# Mutating a minibinder against a sulfhydryl oxidase

The target was a sulfhydryl oxidase from Ecdysozoa.

Target sequence: MSRPERYTDNDGTFGLFREVNTGNKKPCRACMDFKSWMAQKHGTANMSESSGADHTNENADAASSSRKCDCPLDRDELGRNTWSLLHSIAAYYPDNPPEERRQGVDEFMRSLSVLYPCDYCAKDLKAELKRKPPQTASREALSKWMCDLHNSVNAKLGKQLFDCSLIDQRWKDGWADGRCD

Starting binder: SGQEEAERAEYQERLRKTREMIESLERRLAALEASGSDPEEAEDTREMIEMARRSLAYLEKNGPAAYMANQ

Modelled complex:
């Protein structure tokens, strides 16, 4: 009953991240980091299109180092923007939500797992939603659920985990030391 | 090389931070279990410890080169 699998099913790691550069298809920019995407595209197209005259961000710290000309997002940029949206939805969710809002969260998360433009990112989100459905009874429950979802993904990637007791400081109130003010 | 040294330092810092997080969560869990006042928070803390230990195991298994490739 074993199926041919990448190392993720057999290695005990969750394997959200893997190289997507296989076969003769053009690399999916939303599926890999910018450096890896550029390595696969080297010599086929260049990014020499002018940056234009716009000075939208003269300090590159606020913009990702991979986004030079208001270009399509890579995996990491898309993921950061997606997490920012999801955490904000949770942070401002009602304390006592009507049933329509509860169902709206369930429908939204399911649709995201169908539509997300990184195939195995989307597949992993589907699996996570099946294992731990959104906790929609209150703002606190949804915020904590979202933090746990994010940590589950980060754990599979070996990324730093977030202490979920601090979720409201990060996404709603700002840090207690006032640096967000 | 200086690049290899910097990469190893970053990897070691990630290991250290992950171990510290586990220790902090274990202390929090012990306090929650002793009080018995918030069983949902205790369960959430147990799940976070489990995730952190899986992250640590991944880092230890794969070493600094694999860590840097996933960043």
């Amino acid at each position: 009953m074993s199926r041919p699998e990448r190392y993720t099913d057999n290695d005990g790691t969750f394997g959200l991240f893997r190289e997507v550069n296989t076969g003769n298809k053009k690399p999916c920019r939303a599926c890999m980091d910018f450096k890896s995407w550029m390595a696969q595209k080297h010599g086929t197209a260049n990014m020499s299109e002018s940056s234009g005259a716009d000075h939208t961000n003269e300090n590159a710290d606020a913009a990702s180092s991979s986004r030079k000309c208001d270009c399509p997002l890579d995996r990491d940029e898309l993921g950061r923007n997606t997490w920012s949206l999801l955490h904000s939805i949770a942070a401002y969710y009602p304390d006592n939500p009507p049933e329509e809002r509860r169902q709206g969260v369930d429908e939204f998360m399911r649709s995201l797992s169908v539509l997300y433009p990184c195939d195995y990112c989307a597949k992993d989100l589907k699996a996570e939603l099946k294992r731990k459905p959104p906790q929609t009874a209150s703002r606190e429950a949804l915020s904590k659920w979202m933090c746990d979802l994010h940590n589950s993904v980060n754990a599979k990637l070996g990324k730093q985990l977030f202490d979920c007791s601090l979720i409201d400081q990060r996404w709603k109130d700002g840090w207690a030391d006032g640096r967000c003010d | 090389s200086g690049q290899e040294e910097a990469e190893r330092a970053e990897y070691q810092e990630r290991l250290r931070k992950t171990r510290e997080m586990i220790e902090s969560l274990e202390r929090r869990l012990a306090a929650l279990e002793a009080s018995g006042s918030d069983p949902e928070e205790a369960e959430d803390t147990r799940e976070m410890i489990e995730m952190a230990r899986r992250s640590l195991a991944y880092l230890e298994k794969n070493g600094p080169a694999a860590y840097m490739a996933n960043q």

Nothing was measured in the lab, so every structure and outcome here is a computed prediction.

## Helix 1 and the middle of helix 2

Round 1 tried R14E, and its predicted effect was weaker binding than with the starting design. The binder had no reliable placement with either charge at this helix 1 position, so contacts could not explain the drop. The start remained the reference, meaning the best design so far.

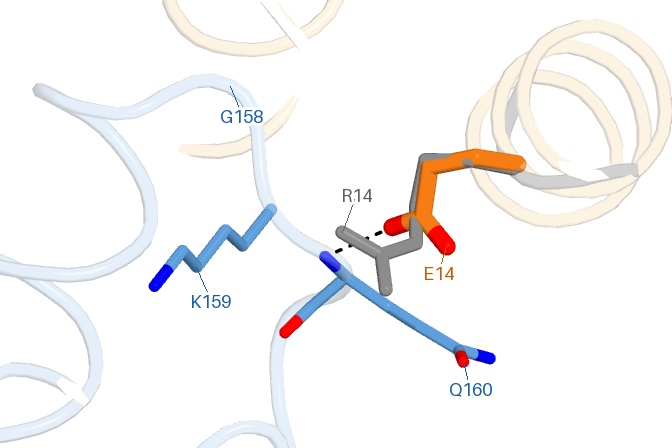
R14E near target Gly158, Lys159 and Gln160, with the old side chain gray, the new one orange and target residues blue. Dashes in these pictures mark polar contacts in a single prediction; some don't hold up in repeat predictions, and the text doesn't count them.

In round 2, the predicted affinity of M21F came out ahead. The binder now settled into a defined position, with Phe21 of helix 1 against target Leu161, Phe162 and Asp163. A rigid aromatic ring probably covered this partly hydrophobic loop better than flexible methionine. M21F was carried forward.

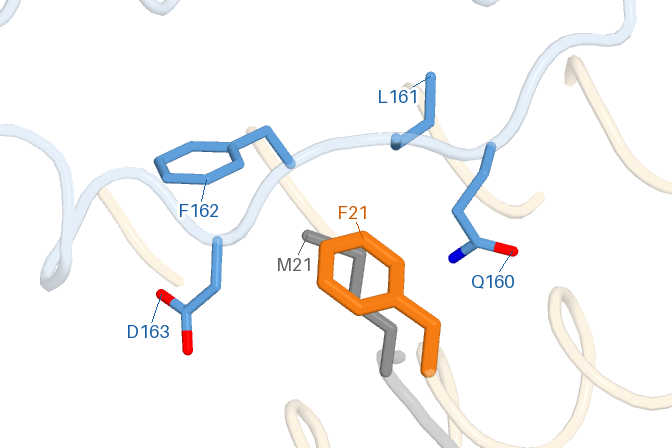
M21F beside target Gln160, Leu161, Phe162 and Asp163.

Round 3 combined D44H and R54Q in helix 2, and predicted affinity increased. Asp44 had formed a salt bridge with target Lys144, whereas His44 lay against Lys144, Asp148 and Cys164 and hydrogen-bonded to Asp148. Gln54 met target Ala155, where Arg54 had found no lasting partner.

Elsewhere, binder Glu41 took over the salt bridge, Ser55 and Tyr58 gained contacts, and Arg14 lost some. Neither mutation could be credited alone, and both entered the reference.

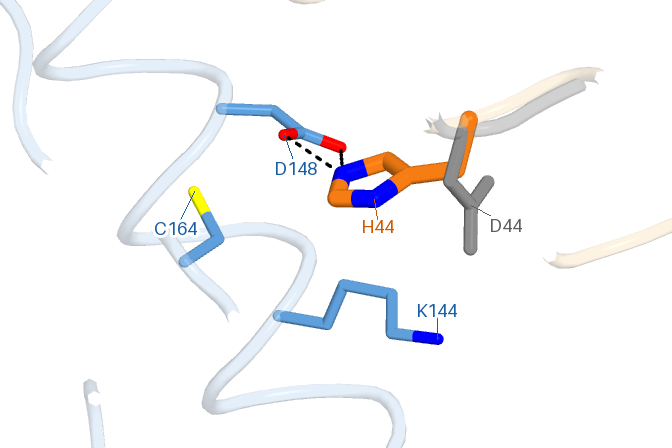
D44H with target Lys144, Asp148 and Cys164.

Round 4's F21L left the reference as by far the better predicted binder. The packing on target Leu161 through Asp163 gave way to an uncertain placement. Since methionine had also failed to settle the binder, the site seemed to need the ring's size and flatness as well as hydrophobicity.

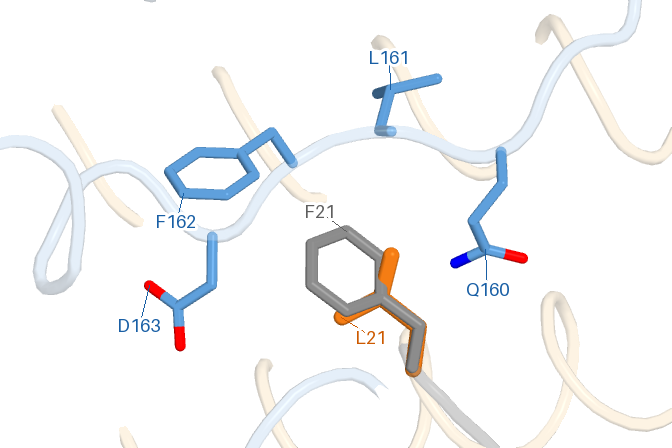
F21L overlaid near target Leu161, Phe162 and Asp163.

Round 5's S55Y mutant was expected to bind far less avidly than the reference. Ser55, in helix 2, had nestled against target Ala155 and Gly158 and hydrogen-bonded to the backbone of Gly158 and Lys159. With tyrosine there was no convincing docking, probably because a ring could not fit so close to the target's main chain.

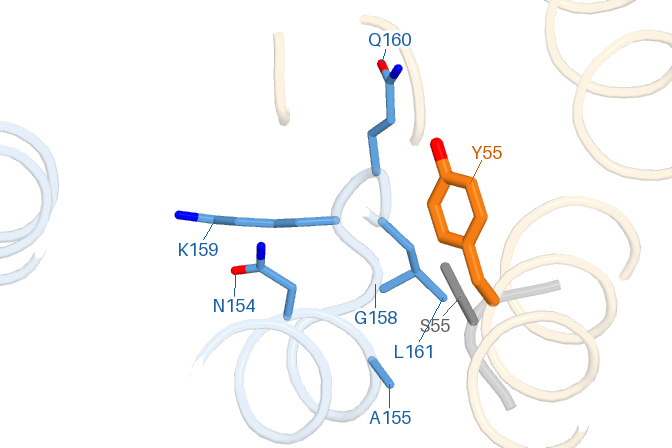
S55Y near target Ala155, Gly158 and Lys159.

## Side chains across the three helices

Round 6 paired K17S with E47Y, and the predicted effect was much weaker binding. Position 17 in helix 1 only grazed target Gln160 either way. In helix 2, Glu47 had formed a salt bridge with target Lys132 while sitting near the like-charged Asp148. Tyr47 rested on Asp148 but gave up the bridge, and binder Phe21 lost touch with target Phe162. Either loss might have mattered.

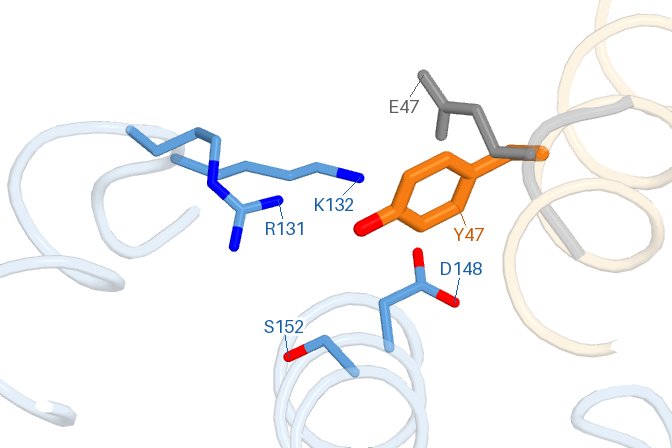
E47Y near target Lys132 and Asp148.

In round 7, the predicted affinity of S55H with N70D came out far behind, and the binder's placement became uncertain. Ser55 and helix 3's Asn70 had both hydrogen-bonded to target backbone, the latter at Leu157. Histidine may have been too bulky, and aspartate lacks asparagine's hydrogen-bond donor, but the two effects were not separated.

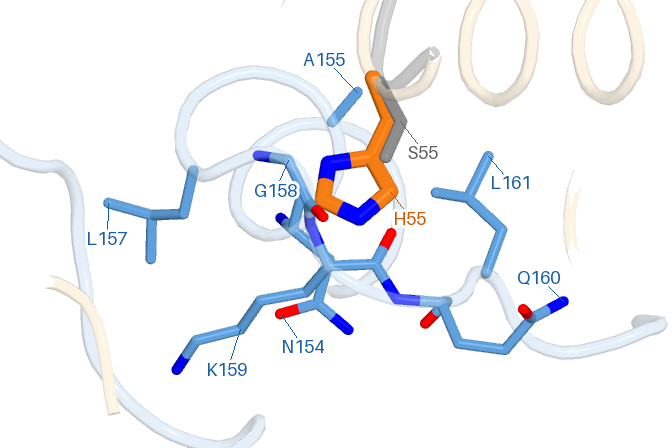
S55H overlaid near target Ala155, Gly158 and Lys159.

Round 8 made R14K and A69F, and predicted affinity decreased sharply. Arg14 had lain against target Gln160, while Lys14 only brushed it and Gly158. In helix 3, Ala69 had skimmed target Arg18 and Arg75, but Phe69 found no regular partner. Neighboring Asn70 also lost its bond to target Leu157, so the larger side chain may have displaced that helix.

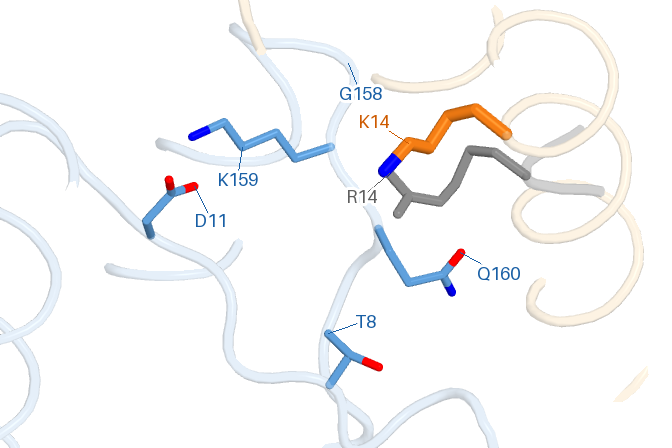
R14K near target Gly158, Lys159 and Gln160.

With E10Q in round 9, the reference was roughly matched as a predicted binder and stayed in place. Neither side chain at this helix 1 position held a contact with the target, which would explain why removing the charge mattered little.

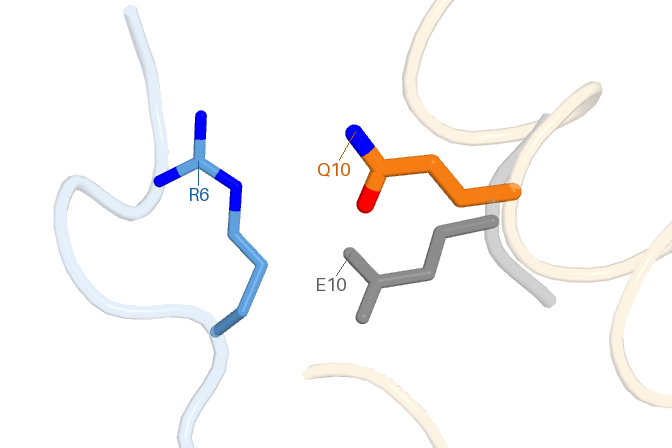
E10Q with target Arg6.

Round 10's K17E and M51A double mutant was expected to bind far less avidly. Glu17 grazed target Gln160 just as lysine had. Met51 in helix 2 had packed against target Asn151 and Ser152, whereas alanine made only glancing contact with Asn151, Ala155 and Leu161. Lost packing was a plausible cause, though the charge reversal could have contributed.

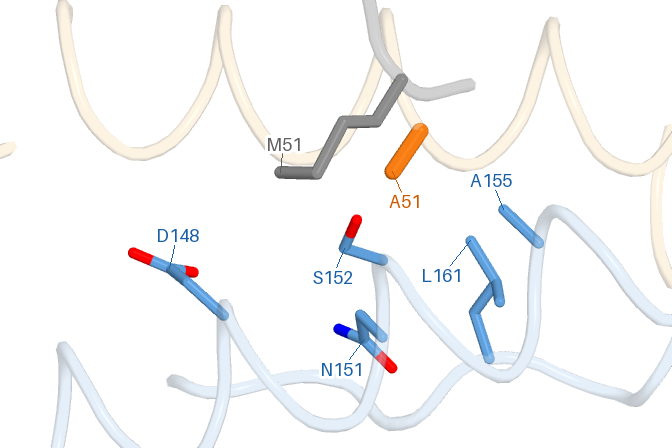
M51A near target Asn151, Ser152, Ala155 and Leu161.

Round 11 tried R14Q, and its predicted effect was much stronger binding. Gln14 kept arginine's packing on target Gln160 and added a hydrogen bond to it. Two amides can pair as donor and acceptor, and a neutral partner apparently suited this spot better than the charged ones tried. R14Q joined the reference.

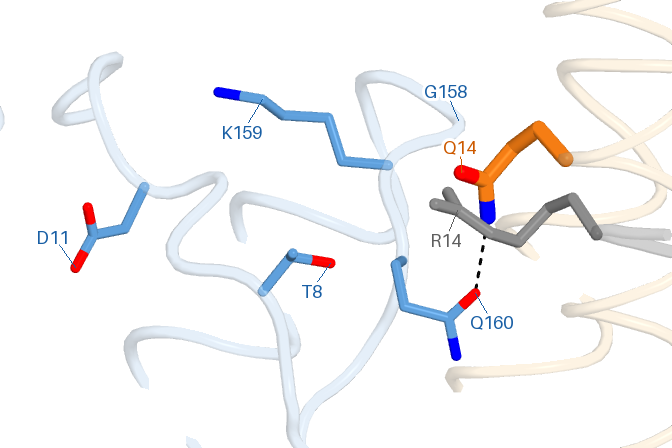
R14Q near target Gly158, Lys159 and Gln160.

## The contact face of helix 2

In round 12, the predicted affinity of S55R came out far behind the updated reference. Serine's snug fit on target Ala155 and Gly158 and its bond to the Lys159 backbone gave way to an unreliable placement. Even a flexible large side chain seemed not to fit, in line with the tyrosine and histidine variants.

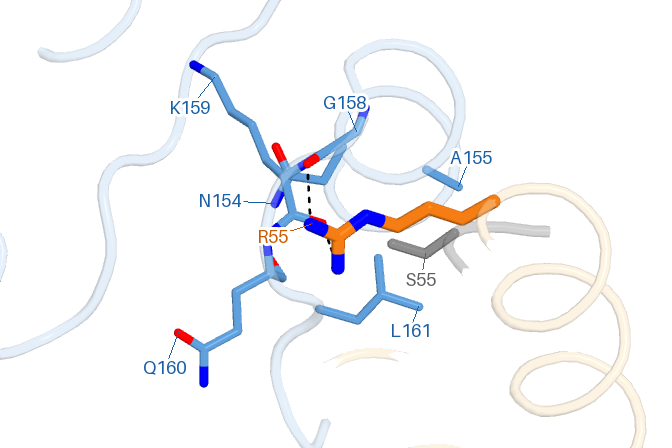
S55R near target Ala155, Gly158 and Lys159.

As a result of E47P in round 13, predicted affinity fell steeply. Glu47's only notable interaction in this reference was its unfavorable closeness to target Asp148, and proline removed that without adding a contact. Proline lacks the backbone NH that a helix needs, so distortion of helix 2 probably outweighed any relief.

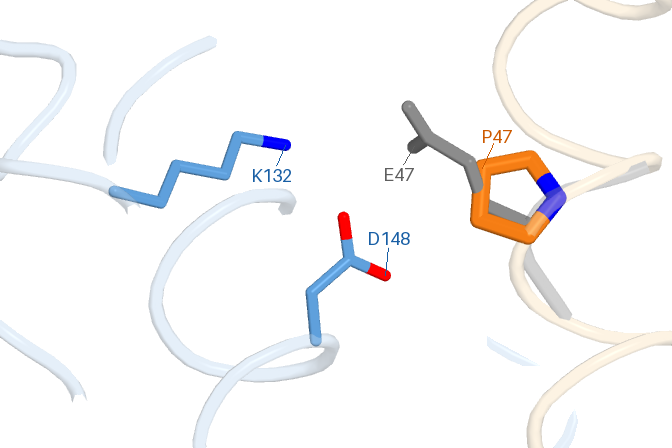
E47P near target Lys132 and Asp148.

Round 14's H44N about matched the reference as a predicted binder and was not kept. Asn44 still touched target Lys144 but lost histidine's contacts with Asp148 and Cys164, including the hydrogen bond. Binder Ala52 also came away from target Leu161, while Glu47 gained a salt bridge to Lys144. Either that bridge compensated or the histidine's extra contacts were worth little.

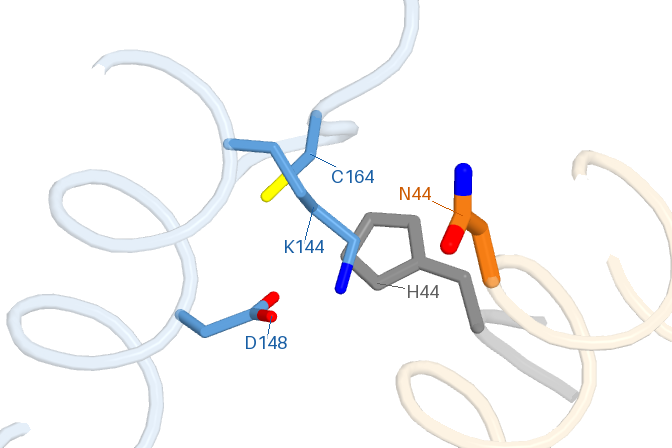
H44N with target Lys144, Asp148 and Cys164.

Round 15's M51G mutant was expected to bind far less avidly. With no side chain to cover target Asn151 and Ser152, the binder had no dependable placement. Glycine also destabilizes helices, but together with the earlier alanine variant, this suggested that methionine's bulk mattered.

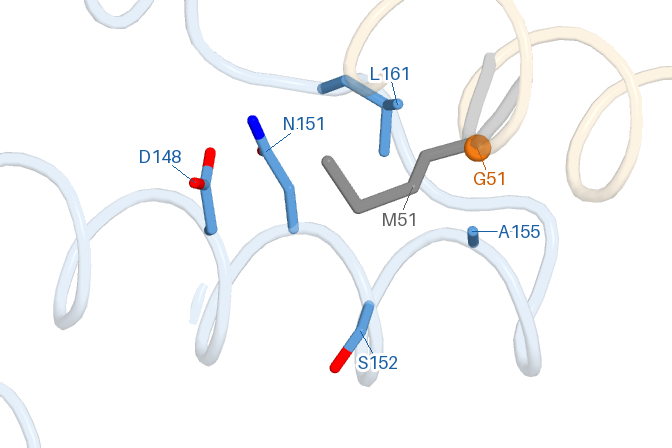
M51G overlaid near target Asn151, Ser152 and Ala155.

## Around target residues 148 to 161

Round 16 combined K17Y and Q71R, and the predicted effect was weaker binding. Tyr17 turned a glancing touch on target Gln160 into real packing and hydrogen-bonded to the Leu161 backbone. At the binder's C-terminus, Gln71 had brushed target Asp76 and Lys159, while Arg71 brushed only Asp76. The contacts looked better overall and did not explain the decline.

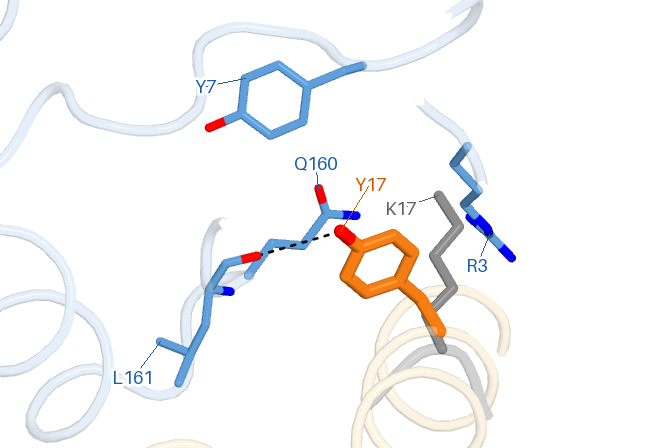
K17Y near target Gln160 and Leu161.

In round 17, the predicted affinity of E47F with Q54L came out far behind. Phe47 packed on target Asp148 in place of the charge clash, and Leu54 met Ala155 as glutamine had. Binder Met48 and Met51 gained packing on target Leu161 and Ala155, respectively.

However, binder Phe21 lost target Phe162 and Asp163, and Arg28 lost its salt bridge to Asp163. Helix 2 appeared to gain contact at the expense of helix 1, echoing round 6, which also put a ring at position 47.

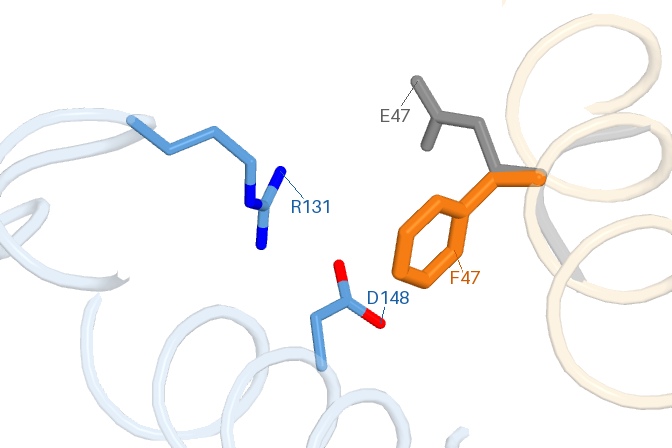
E47F with target Arg131 and Asp148.

Round 18 tried Y58E in helix 2, and predicted affinity decreased. Glu58 still lay on target Leu157 and Gly158, but a carboxylate is probably a poorer cover than a ring for that nonpolar patch. Although binder Ser55 gained contact with target Leu161, Gln14 lost its packing on Gln160, Leu59 left Gly158, and Asn70 lost its bond to Leu157.

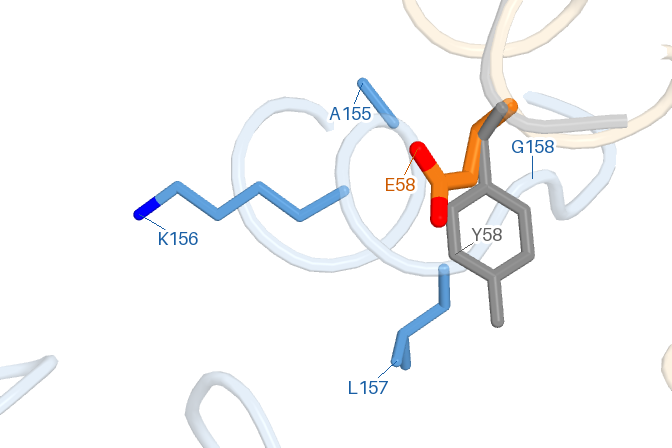
Y58E near target Leu157 and Gly158.

## The resulting interface

The best design was the round 11 reference, carrying R14Q, M21F, D44H and R54Q. It had a confidently modelled interface and was predicted to bind far better than the start.

Final binder: SGQEEAERAEYQEQLRKTREFIESLERRLAALEASGSDPEEAEHTREMIEMARQSLAYLEKNGPAAYMANQ

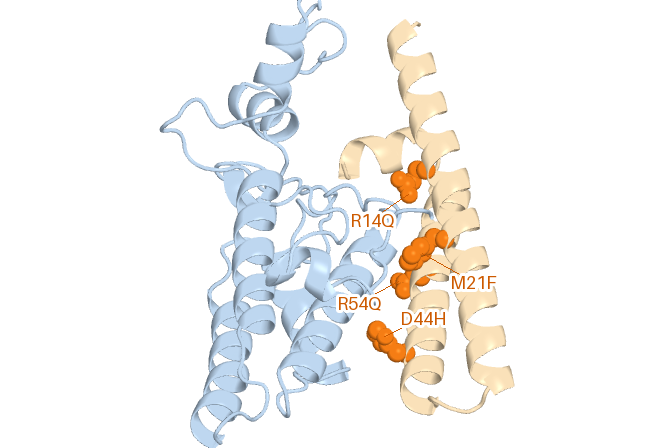
The final complex, with the target pale blue, the binder pale orange and side chains that differ from the start as orange spheres.

The predictions favored a binder covering the target's helix and loop from Asn151 to Asp163. On helix 1, they favored an aromatic ring at 21 against target Leu161 through Asp163, and a neutral amide at 14 to pair with Gln160. On helix 2, they favored a long hydrophobic side chain at 51 over target Asn151 and Ser152, a small serine at 55 against the loop backbone, and tyrosine over glutamate at 58.

Binder Arg28's salt bridge and Asn70's backbone hydrogen bond also looked worth preserving, though neither was tested alone. Position 10 tolerated glutamine, and position 44 accepted histidine or asparagine.

The predictions argued against bulk at 55, a smaller side chain at 21 or 51, and proline at 47. Rings at 47 also fared badly, though only in double mutants. Glu47 stayed despite its closeness to target Asp148, because no variant that replaced it came near the reference in predicted affinity.